A phenylalanine on a loop of the target, a calcium-binding protein from Cyanophyceae, sits among CDR1, CDR2 and framework side chains of the starting nanobody.

Target sequence: MAIYSGTSGSDVLYGSSFNDSIYGFGGSDSLYGFGGGDYLDGYGGGTEYDDLFGGTGSDTFVLGDSVFGVSYLGLGYATIKDWNASEDYIQVFNGFGQYRLSYEYWEGSSLLDTAIYYNNDLIGVVQDTTNVSISRDFLFV

Starting nanobody: QLQLVESGGGLVQAGGSMRLSCAASRNTEMHRVGWHRQAPGKQRELVAKIFRDYTDYADSVKGRFTISRDNTKNTVYLQMNSLKVEDTAVYYCAASGGGDREDYWGQGTQVTVSS

A model of the two together, with the target as the first chain:
Amino acid sequence: MAIYSGTSGSDVLYGSSFNDSIYGFGGSDSLYGFGGGDYLDGYGGGTEYDDLFGGTGSDTFVLGDSVFGVSYLGLGYATIKDWNASEDYIQVFNGFGQYRLSYEYWEGSSLLDTAIYYNNDLIGVVQDTTNVSISRDFLFV
Amino acid sequence: QLQLVESGGGLVQAGGSMRLSCAASRNTEMHRVGWHRQAPGKQRELVAKIFRDYTDYADSVKGRFTISRDNTKNTVYLQMNSLKVEDTAVYYCAASGGGDREDYWGQGTQVTVSS
Repeated sequence: MAIYSGTSGSDVLYGSSFNDSIYGFGGSDSLYGFGGGDYLDGYGGGTEYDDLFGGTGSDTFVLGDSVFGVSYLGLGYATIKDWNASEDYIQVFNGFGQYRLSYEYWEGSSLLDTAIYYNNDLIGVVQDTTNVSISRDFLFV
Repeated sequence: QLQLVESGGGLVQAGGSMRLSCAASRNTEMHRVGWHRQAPGKQRELVAKIFRDYTDYADSVKGRFTISRDNTKNTVYLQMNSLKVEDTAVYYCAASGGGDREDYWGQGTQVTVSS
């Protein structure tokens, strides 16, 4: 397991075929987990538009953590580019607000995406799929 | 492991001010830092957060609390002004260690605001 860290600027970060932890931090980042079970956290604060590619394996896409709470509040959001419902997870903060899924067009092809809202604030988009379920896929921290 | 040490808590009269400090026990960069509080019988709540120049606050403390960072001391502060009895809680500093999956939490410092 390796740890990869970006900067305060926009970065492209490449993991390995092993279980990796990838932190984009500030800026709008592109994170590539490739193989293994990866932890992808693009958020550093402020307005960001991060692209998260899990690759193969059981990956965790981070939209919140226990330190900062909910990520991407405001204008920014993360895009999960290659969601695999059979093995991937979305980490969210267990705050006082409510999470809601909506099927909308935001990214990618003409297929519907799953938009993820926290108190009506868009924080994430799961590209080109409606196969996302809060009870099955969300890890509350 | 990164350890966080809070200081500055204690007893203060309503309307008063207090400053809390959060310092890392190692020379490790604190990236995301949040101040949380937990009053008796209540859920822990995030009241202020900072990453680089980005700051944000819970509505209940906006205009009264200010979070800041001294990059030369690897220390984050919470300045609390116009304190109210409802601000009474244990205050916890939490931080991301900048390169692992773990979040780090301090032991907490008690703030008591008397009427």

This residue, Phe68, shares its loop with Asp65, Ser66 and Val67, and the target site also includes Tyr23, Phe25, Tyr39 and Asp41. Numbering is sequential along each chain and follows no antibody scheme. All structures and outcomes here are computed, and none rests on a measured affinity. Each trial mutates the nanobody and is compared with the parent sequence, the best design up to that point.

## Trial 1: Arg32→Lys

Arg32 in CDR1 forms salt bridges with target Asp41 and Asp65, hydrogen-bonds to the Tyr43 backbone and rests against Phe68. The variant is annotated as affinity-enhancing in the prediction and becomes the parent sequence. Lysine gives up the backbone bond but keeps the other contacts, so its smaller charged group may fit better between the aspartates.

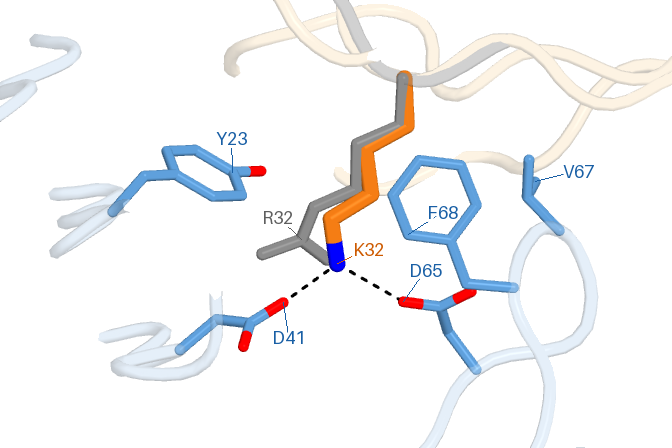
Arg32→Lys near target Asp41, Asp65 and Phe68, with the old binder laid onto the new pose (old side chain gray, new orange, target blue). Throughout, dashed lines are the polar contacts of just the one model drawn; the text goes by what most predictions agree on, which may be fewer bonds.

## Trial 2: Asp103→Ala

Asp103 in CDR3 hydrogen-bonds to target Ser66 and lies against Val67. The mutation appears inconsequential for predicted binding and is not kept. Alanine hardly reaches either residue, which suggests that these contacts add little.

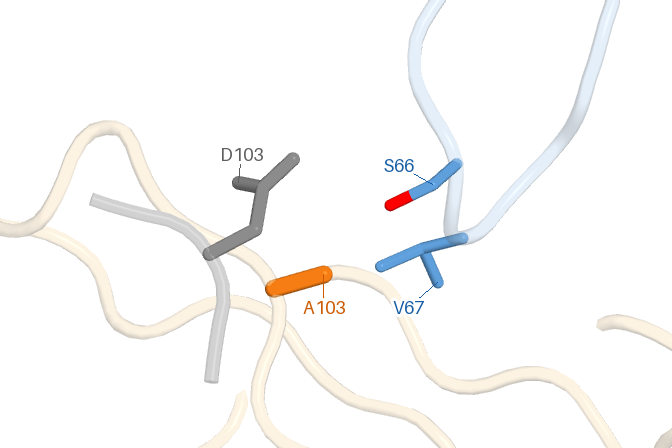
Asp103→Ala beside target Ser66 and Val67.

## Trial 3: Gly34→Trp + Arg52→Gln

Gly34 in CDR1 grazes target Val67, while Arg52 in CDR2 leans on Phe25. The computed verdict is strongly destabilizing for binding, and the parent sequence stands. The variant cannot be placed reliably on the target. Tryptophan may be too large for the glycine's space, but neither mutation is tested alone.

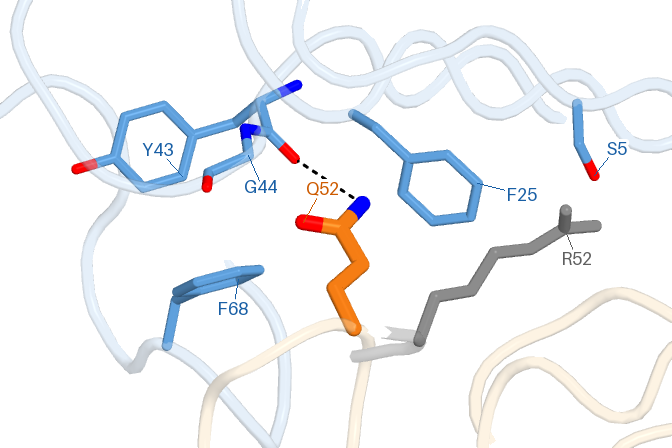
Arg52→Gln with target Ser5, Phe25 and Tyr43.

## Trial 4: Tyr54→Val + Gly98→Arg

Tyr54 in CDR2 covers target Gly44 and Gly45, and Gly98 in CDR3 lies just within reach of Ile3 and Tyr23. Under this variant, interaction is predicted to be heavily disfavoured, and the pair is dropped. No dependable complex emerges. Removing a flat ring from the glycine-rich loop could be responsible, as could placing a charge beside nonpolar side chains.

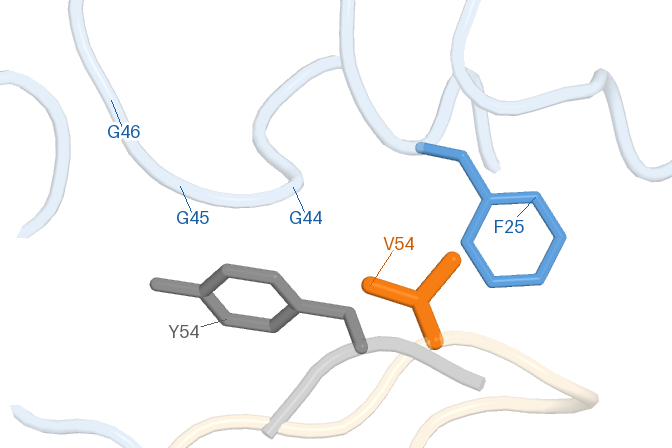
Tyr54→Val beside target Gly44, Gly45 and Gly46.

## Trial 5: Lys49→Val + Asp103→His

Lys49 in CDR2 lies against target Phe68, and nanobody Asp103 contacts Ser66 and Val67 on the same target loop. The variant is annotated as sharply lowering predicted affinity and is set aside. Its placement is uncertain, and this trial cannot apportion the loss between the mutations.

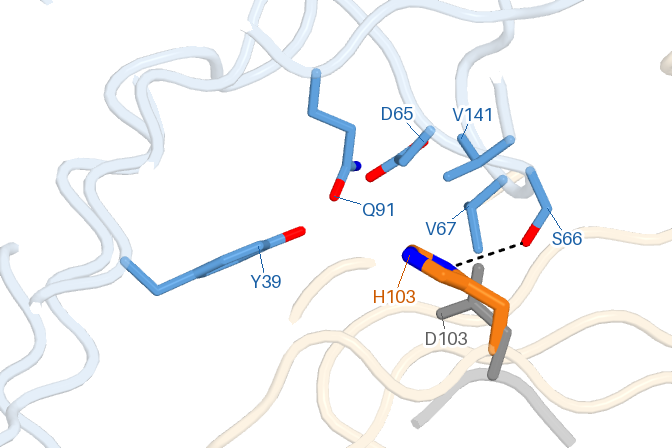
Asp103→His near target Asp65, Ser66 and Val67.

## Trial 6: Ile50→Leu + Ser96→Glu

Ile50 in CDR2 and Ser96 in CDR3 make only glancing contact with target Phe68 and Val67, respectively. The pair appears inconsequential for modelled binding and is not carried forward. Leu50 stays marginal, while Glu96 gains a hydrogen bond to target Tyr39. The cost of stripping water from a carboxylate may cancel that gain.

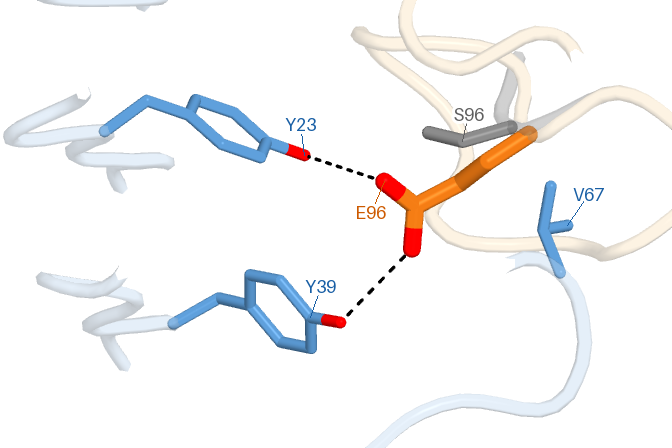
Ser96→Glu with target Tyr23, Tyr39 and Val67.

## Trial 7: Phe51→Ile

Phe51 in CDR2 sits among target Tyr23, Phe25 and Phe68. The predicted verdict is neutral for binding, leaving the parent sequence unchanged. Isoleucine trades Tyr23 for Gly44, and nanobody Arg101 picks up a contact with target Met1. An aromatic ring seems unnecessary here if the side chain stays hydrophobic.

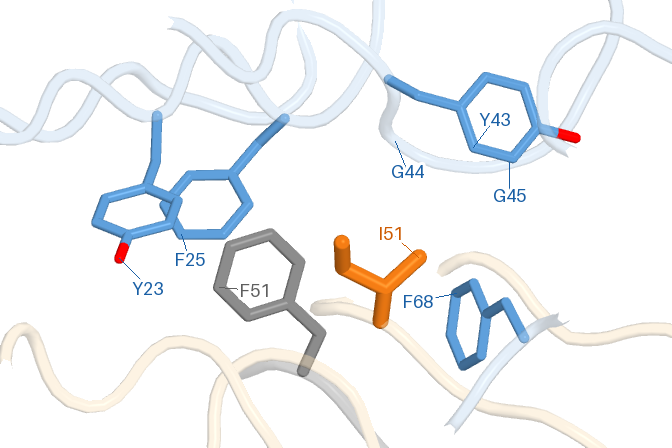
Phe51→Ile among target Tyr23, Phe25, Gly44 and Phe68.

## Trial 8: Lys49→Ile

Nanobody Lys49, which flanks target Phe68, now changes alone. Interaction is expected to be strongly disfavoured, and the mutation is rejected. There is no trustworthy arrangement to inspect, but a branched, uncharged residue may be unable to replace a flexible chain and amine beside the ring. The loss of this lysine could also account for trial 5.

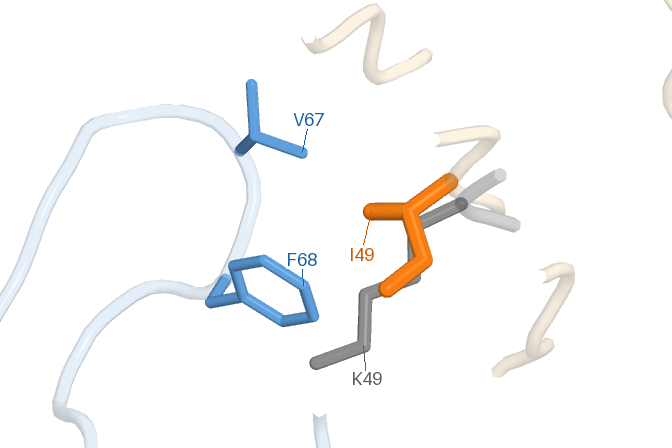
Lys49→Ile beside target Val67 and Phe68.

## Trial 9: Ala94→Trp + Ser96→Met

In CDR3, Ala94 presses against target Val67, which Ser96 only brushes. The variant is annotated as greatly lowering computed affinity and is discarded. Its position on the target is unresolved. Crowding by tryptophan where a methyl group already meets the target is plausible, although methionine may contribute.

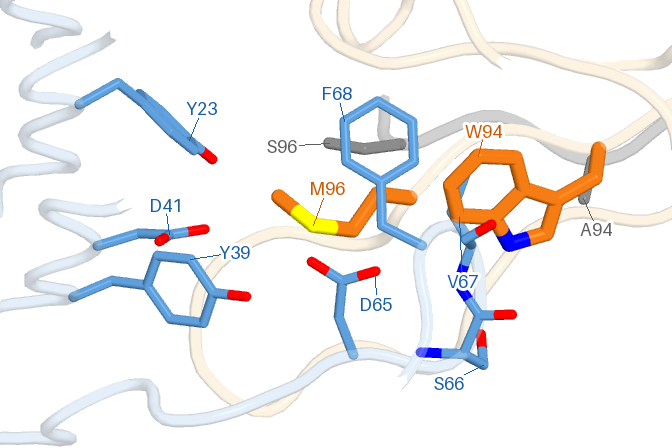
Ala94→Trp + Ser96→Met laid onto the earlier pose, near target Tyr39, Asp65 and Val67.

## Trial 10: Lys32→Ile + Arg101→Lys

Nanobody Lys32 pairs with target Asp41 and Asp65 and touches Phe68. Arg101 in CDR3 hydrogen-bonds to the backbones of target Asp20 and Gly37 and rests on Tyr39. The combination appears highly detrimental to predicted binding and is not retained. No reliable complex results. Isoleucine cannot form salt bridges, a likely cause that is not separated from the change at 101.

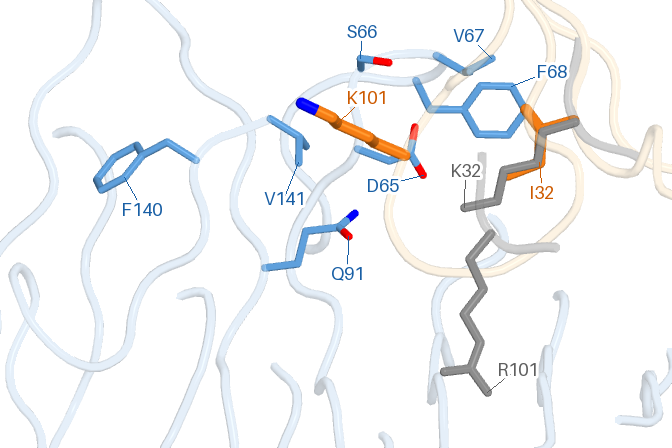
Lys32→Ile + Arg101→Lys laid onto the earlier pose, with target Asp65, Val67 and Phe68.

## Trial 11: Lys32→Val + Asp103→His

This pair replaces the lysine that bridges target Asp41 and Asp65 and the aspartate that bonds to Ser66. The modelled verdict is severely destabilizing for binding, so the parent sequence remains. The placement is again uncertain. Failure alongside trial 10 points to a need for positive charge at 32, though His103 also occurs in the unsuccessful trial 5.

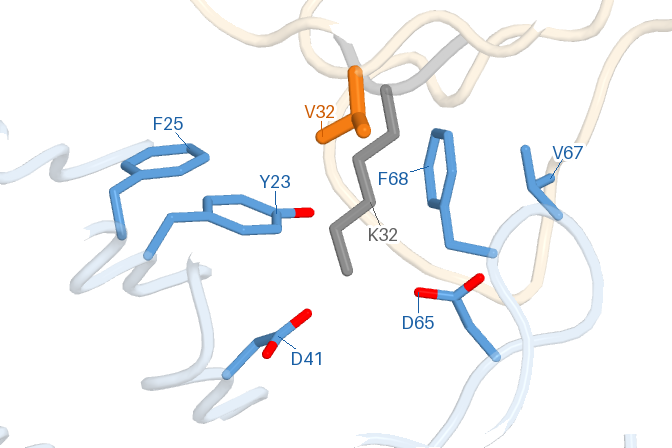
Lys32→Val with target Asp41, Asp65 and Phe68.

## Trial 12: Gly34→Arg + Ile50→Phe

Nanobody Gly34 and Ile50 lightly touch target Val67 and Phe68, respectively. Under this variant, interaction is predicted to be strongly disfavoured, and neither mutation is kept. No credible arrangement is available to explain the loss. As in trial 3, bulk at 34 may crowd the target loop or disturb the nanobody itself, but Phe50 could do so too.

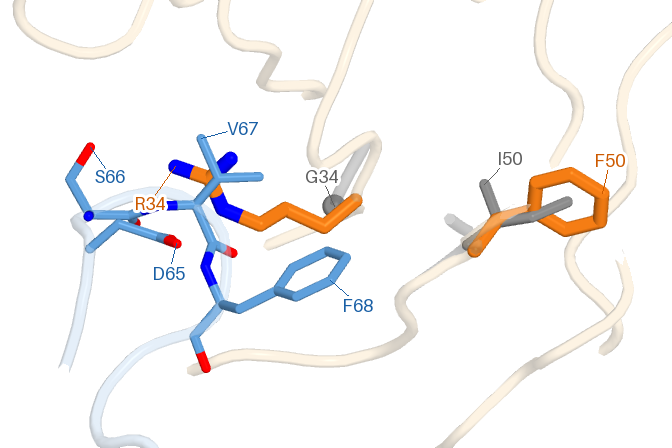
Gly34→Arg + Ile50→Phe laid onto the earlier pose, beside target Val67 and Phe68.

## Trial 13: Phe51→Leu + Ser96→Leu

Nanobody Phe51 contacts target Tyr23, Phe25 and Phe68, whereas Ser96 scarcely reaches Val67. The variant is annotated as greatly enhancing predicted affinity and becomes the parent sequence.

Leu51 nestles against target Phe25, Gly44 and Phe68, and Leu96 against Asp65 and Val67. Elsewhere in the nanobody, Tyr54 gains contact with Phe68 and Asp103 loses contact with Val67. Isoleucine at 51 has the same partners without benefit in trial 7, so filling the space at 96 may matter more, although no variant isolates it.

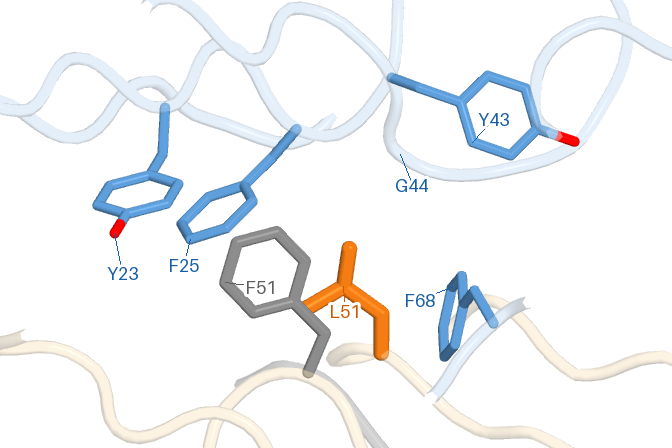
Phe51→Leu among target Tyr23, Phe25, Gly44 and Phe68.

## Trial 14: Gly98→Leu + Asp103→Ala

In CDR3, Gly98 skims target Ile3 and Tyr23, and Asp103 still bonds to Ser66. The pair appears beneficial to computed binding, and both mutations enter the parent sequence.

Leu98 spans target Ile3, Tyr23 and Phe25, while Ala103 makes little contact. The Phe68 backbone gains a hydrogen bond from nanobody Lys49, and Tyr23 bonds to the backbone of nanobody Gly99. Arg101 loses its bonds to target Asp20 and Ser21. Since Asp103→Ala alone is neutral in trial 2, covering the hydrophobic patch is the likelier source of the gain.

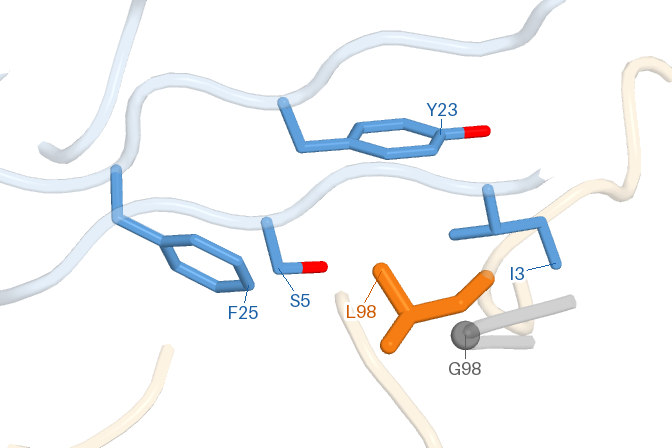
Gly98→Leu with target Ile3, Tyr23 and Phe25.

## Trial 15: Leu98→Val

Nanobody Leu98 lies across target Ile3, Tyr23 and Phe25. The predicted verdict is destabilizing for binding, so leucine stays. The shorter valine retains only Ile3, which supports the idea that reaching the aromatic rings matters.

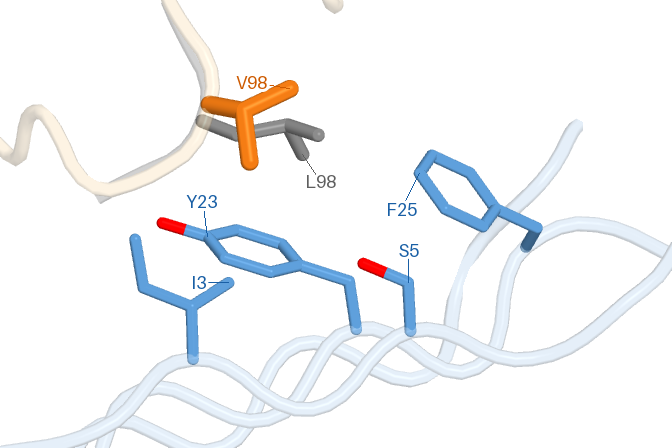
Leu98→Val with target Ile3, Tyr23 and Phe25.

## Trial 16: Leu51→Ile + Leu98→Ser

Both nanobody leucines meet target Phe25, with Leu51 also touching Gly44 and Phe68, and Leu98 touching Ile3 and Tyr23. Interaction is expected to be disfavoured under this variant, and the parent sequence holds. Ile51 keeps the same partners, but Ser98 only grazes Ile3, and nanobody Tyr54 loses Phe68. Lost hydrophobic cover at 98 would agree with trial 15, though position 51 may share the cost.

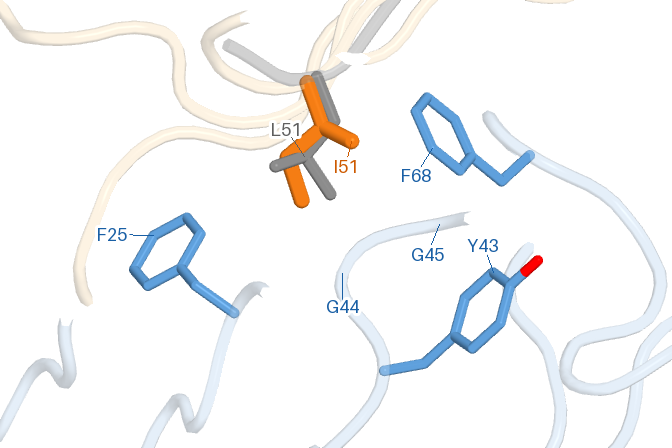
Leu51→Ile beside target Phe25, Gly44 and Phe68.

## Trial 17: Gly99→Met

Gly99 in CDR3 hydrogen-bonds through its backbone to target Tyr23. The variant is annotated as affinity-preserving in the prediction and is not adopted. Met99 meets target Ile3, the Leu98 backbone takes over the Tyr23 bond, Arg101 bonds to target Ser21, and Tyr54 reaches target Gly44. These gains may be offset as nanobody Leu98 leaves Phe25 and Lys49 loses its bond to Phe68.

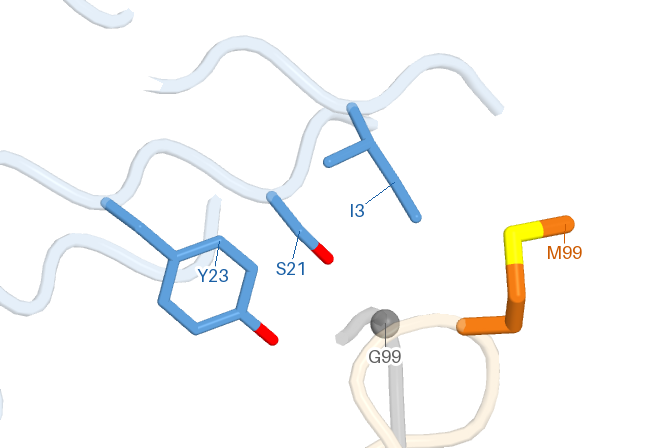
Gly99→Met near target Ile3, Ser21 and Tyr23.

## The resulting design

The best design overall is the variant from trial 14, which carries Arg32→Lys + Phe51→Leu + Ser96→Leu + Gly98→Leu + Asp103→Ala. It is predicted to bind far better than the starting nanobody, and its interface is modelled with confidence.

Final sequence: QLQLVESGGGLVQAGGSMRLSCAASRNTEMHKVGWHRQAPGKQRELVAKILRDYTDYADSVKGRFTISRDNTKNTVYLQMNSLKVEDTAVYYCAALGLGDREAYWGQGTQVTVSS

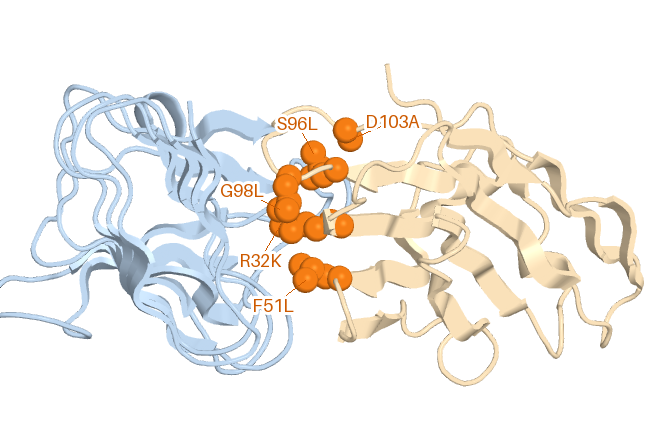
The whole final complex, with the target pale blue, the nanobody pale orange and the side chains that differ from the start as orange spheres.

## What the target wants from a binder

The predictions favour a binder that surrounds target Phe68 and supplies a positive charge to Asp41 and Asp65. Lysine at nanobody position 32 does both and ranks above arginine. Lys49 lies against the ring and bonds to its backbone, and nanobody Leu46, Leu51 and Tyr54 complete the enclosure.

They also favour medium-sized hydrophobic side chains on the neighbouring surfaces: leucine at 51 between target Phe25 and Phe68, at 96 against Val67, and at 98 across Ile3, Tyr23 and Phe25. Position 51 tolerates other hydrophobic shapes, whereas 98 appears to need leucine's reach. Polar contacts from 96 to target Tyr39 and from 103 to Ser66 bring no evident advantage, nor does methionine at 99.

The clearest changes to avoid, by these predictions, are isoleucine at 49 and a shorter side chain at 98. Uncharged residues at 32 and bulky ones at 34 or 94 also accompany large predicted losses, as do Gln52, Val54, Arg98, Lys101 and His103 in the nanobody, but that evidence comes only from paired mutations.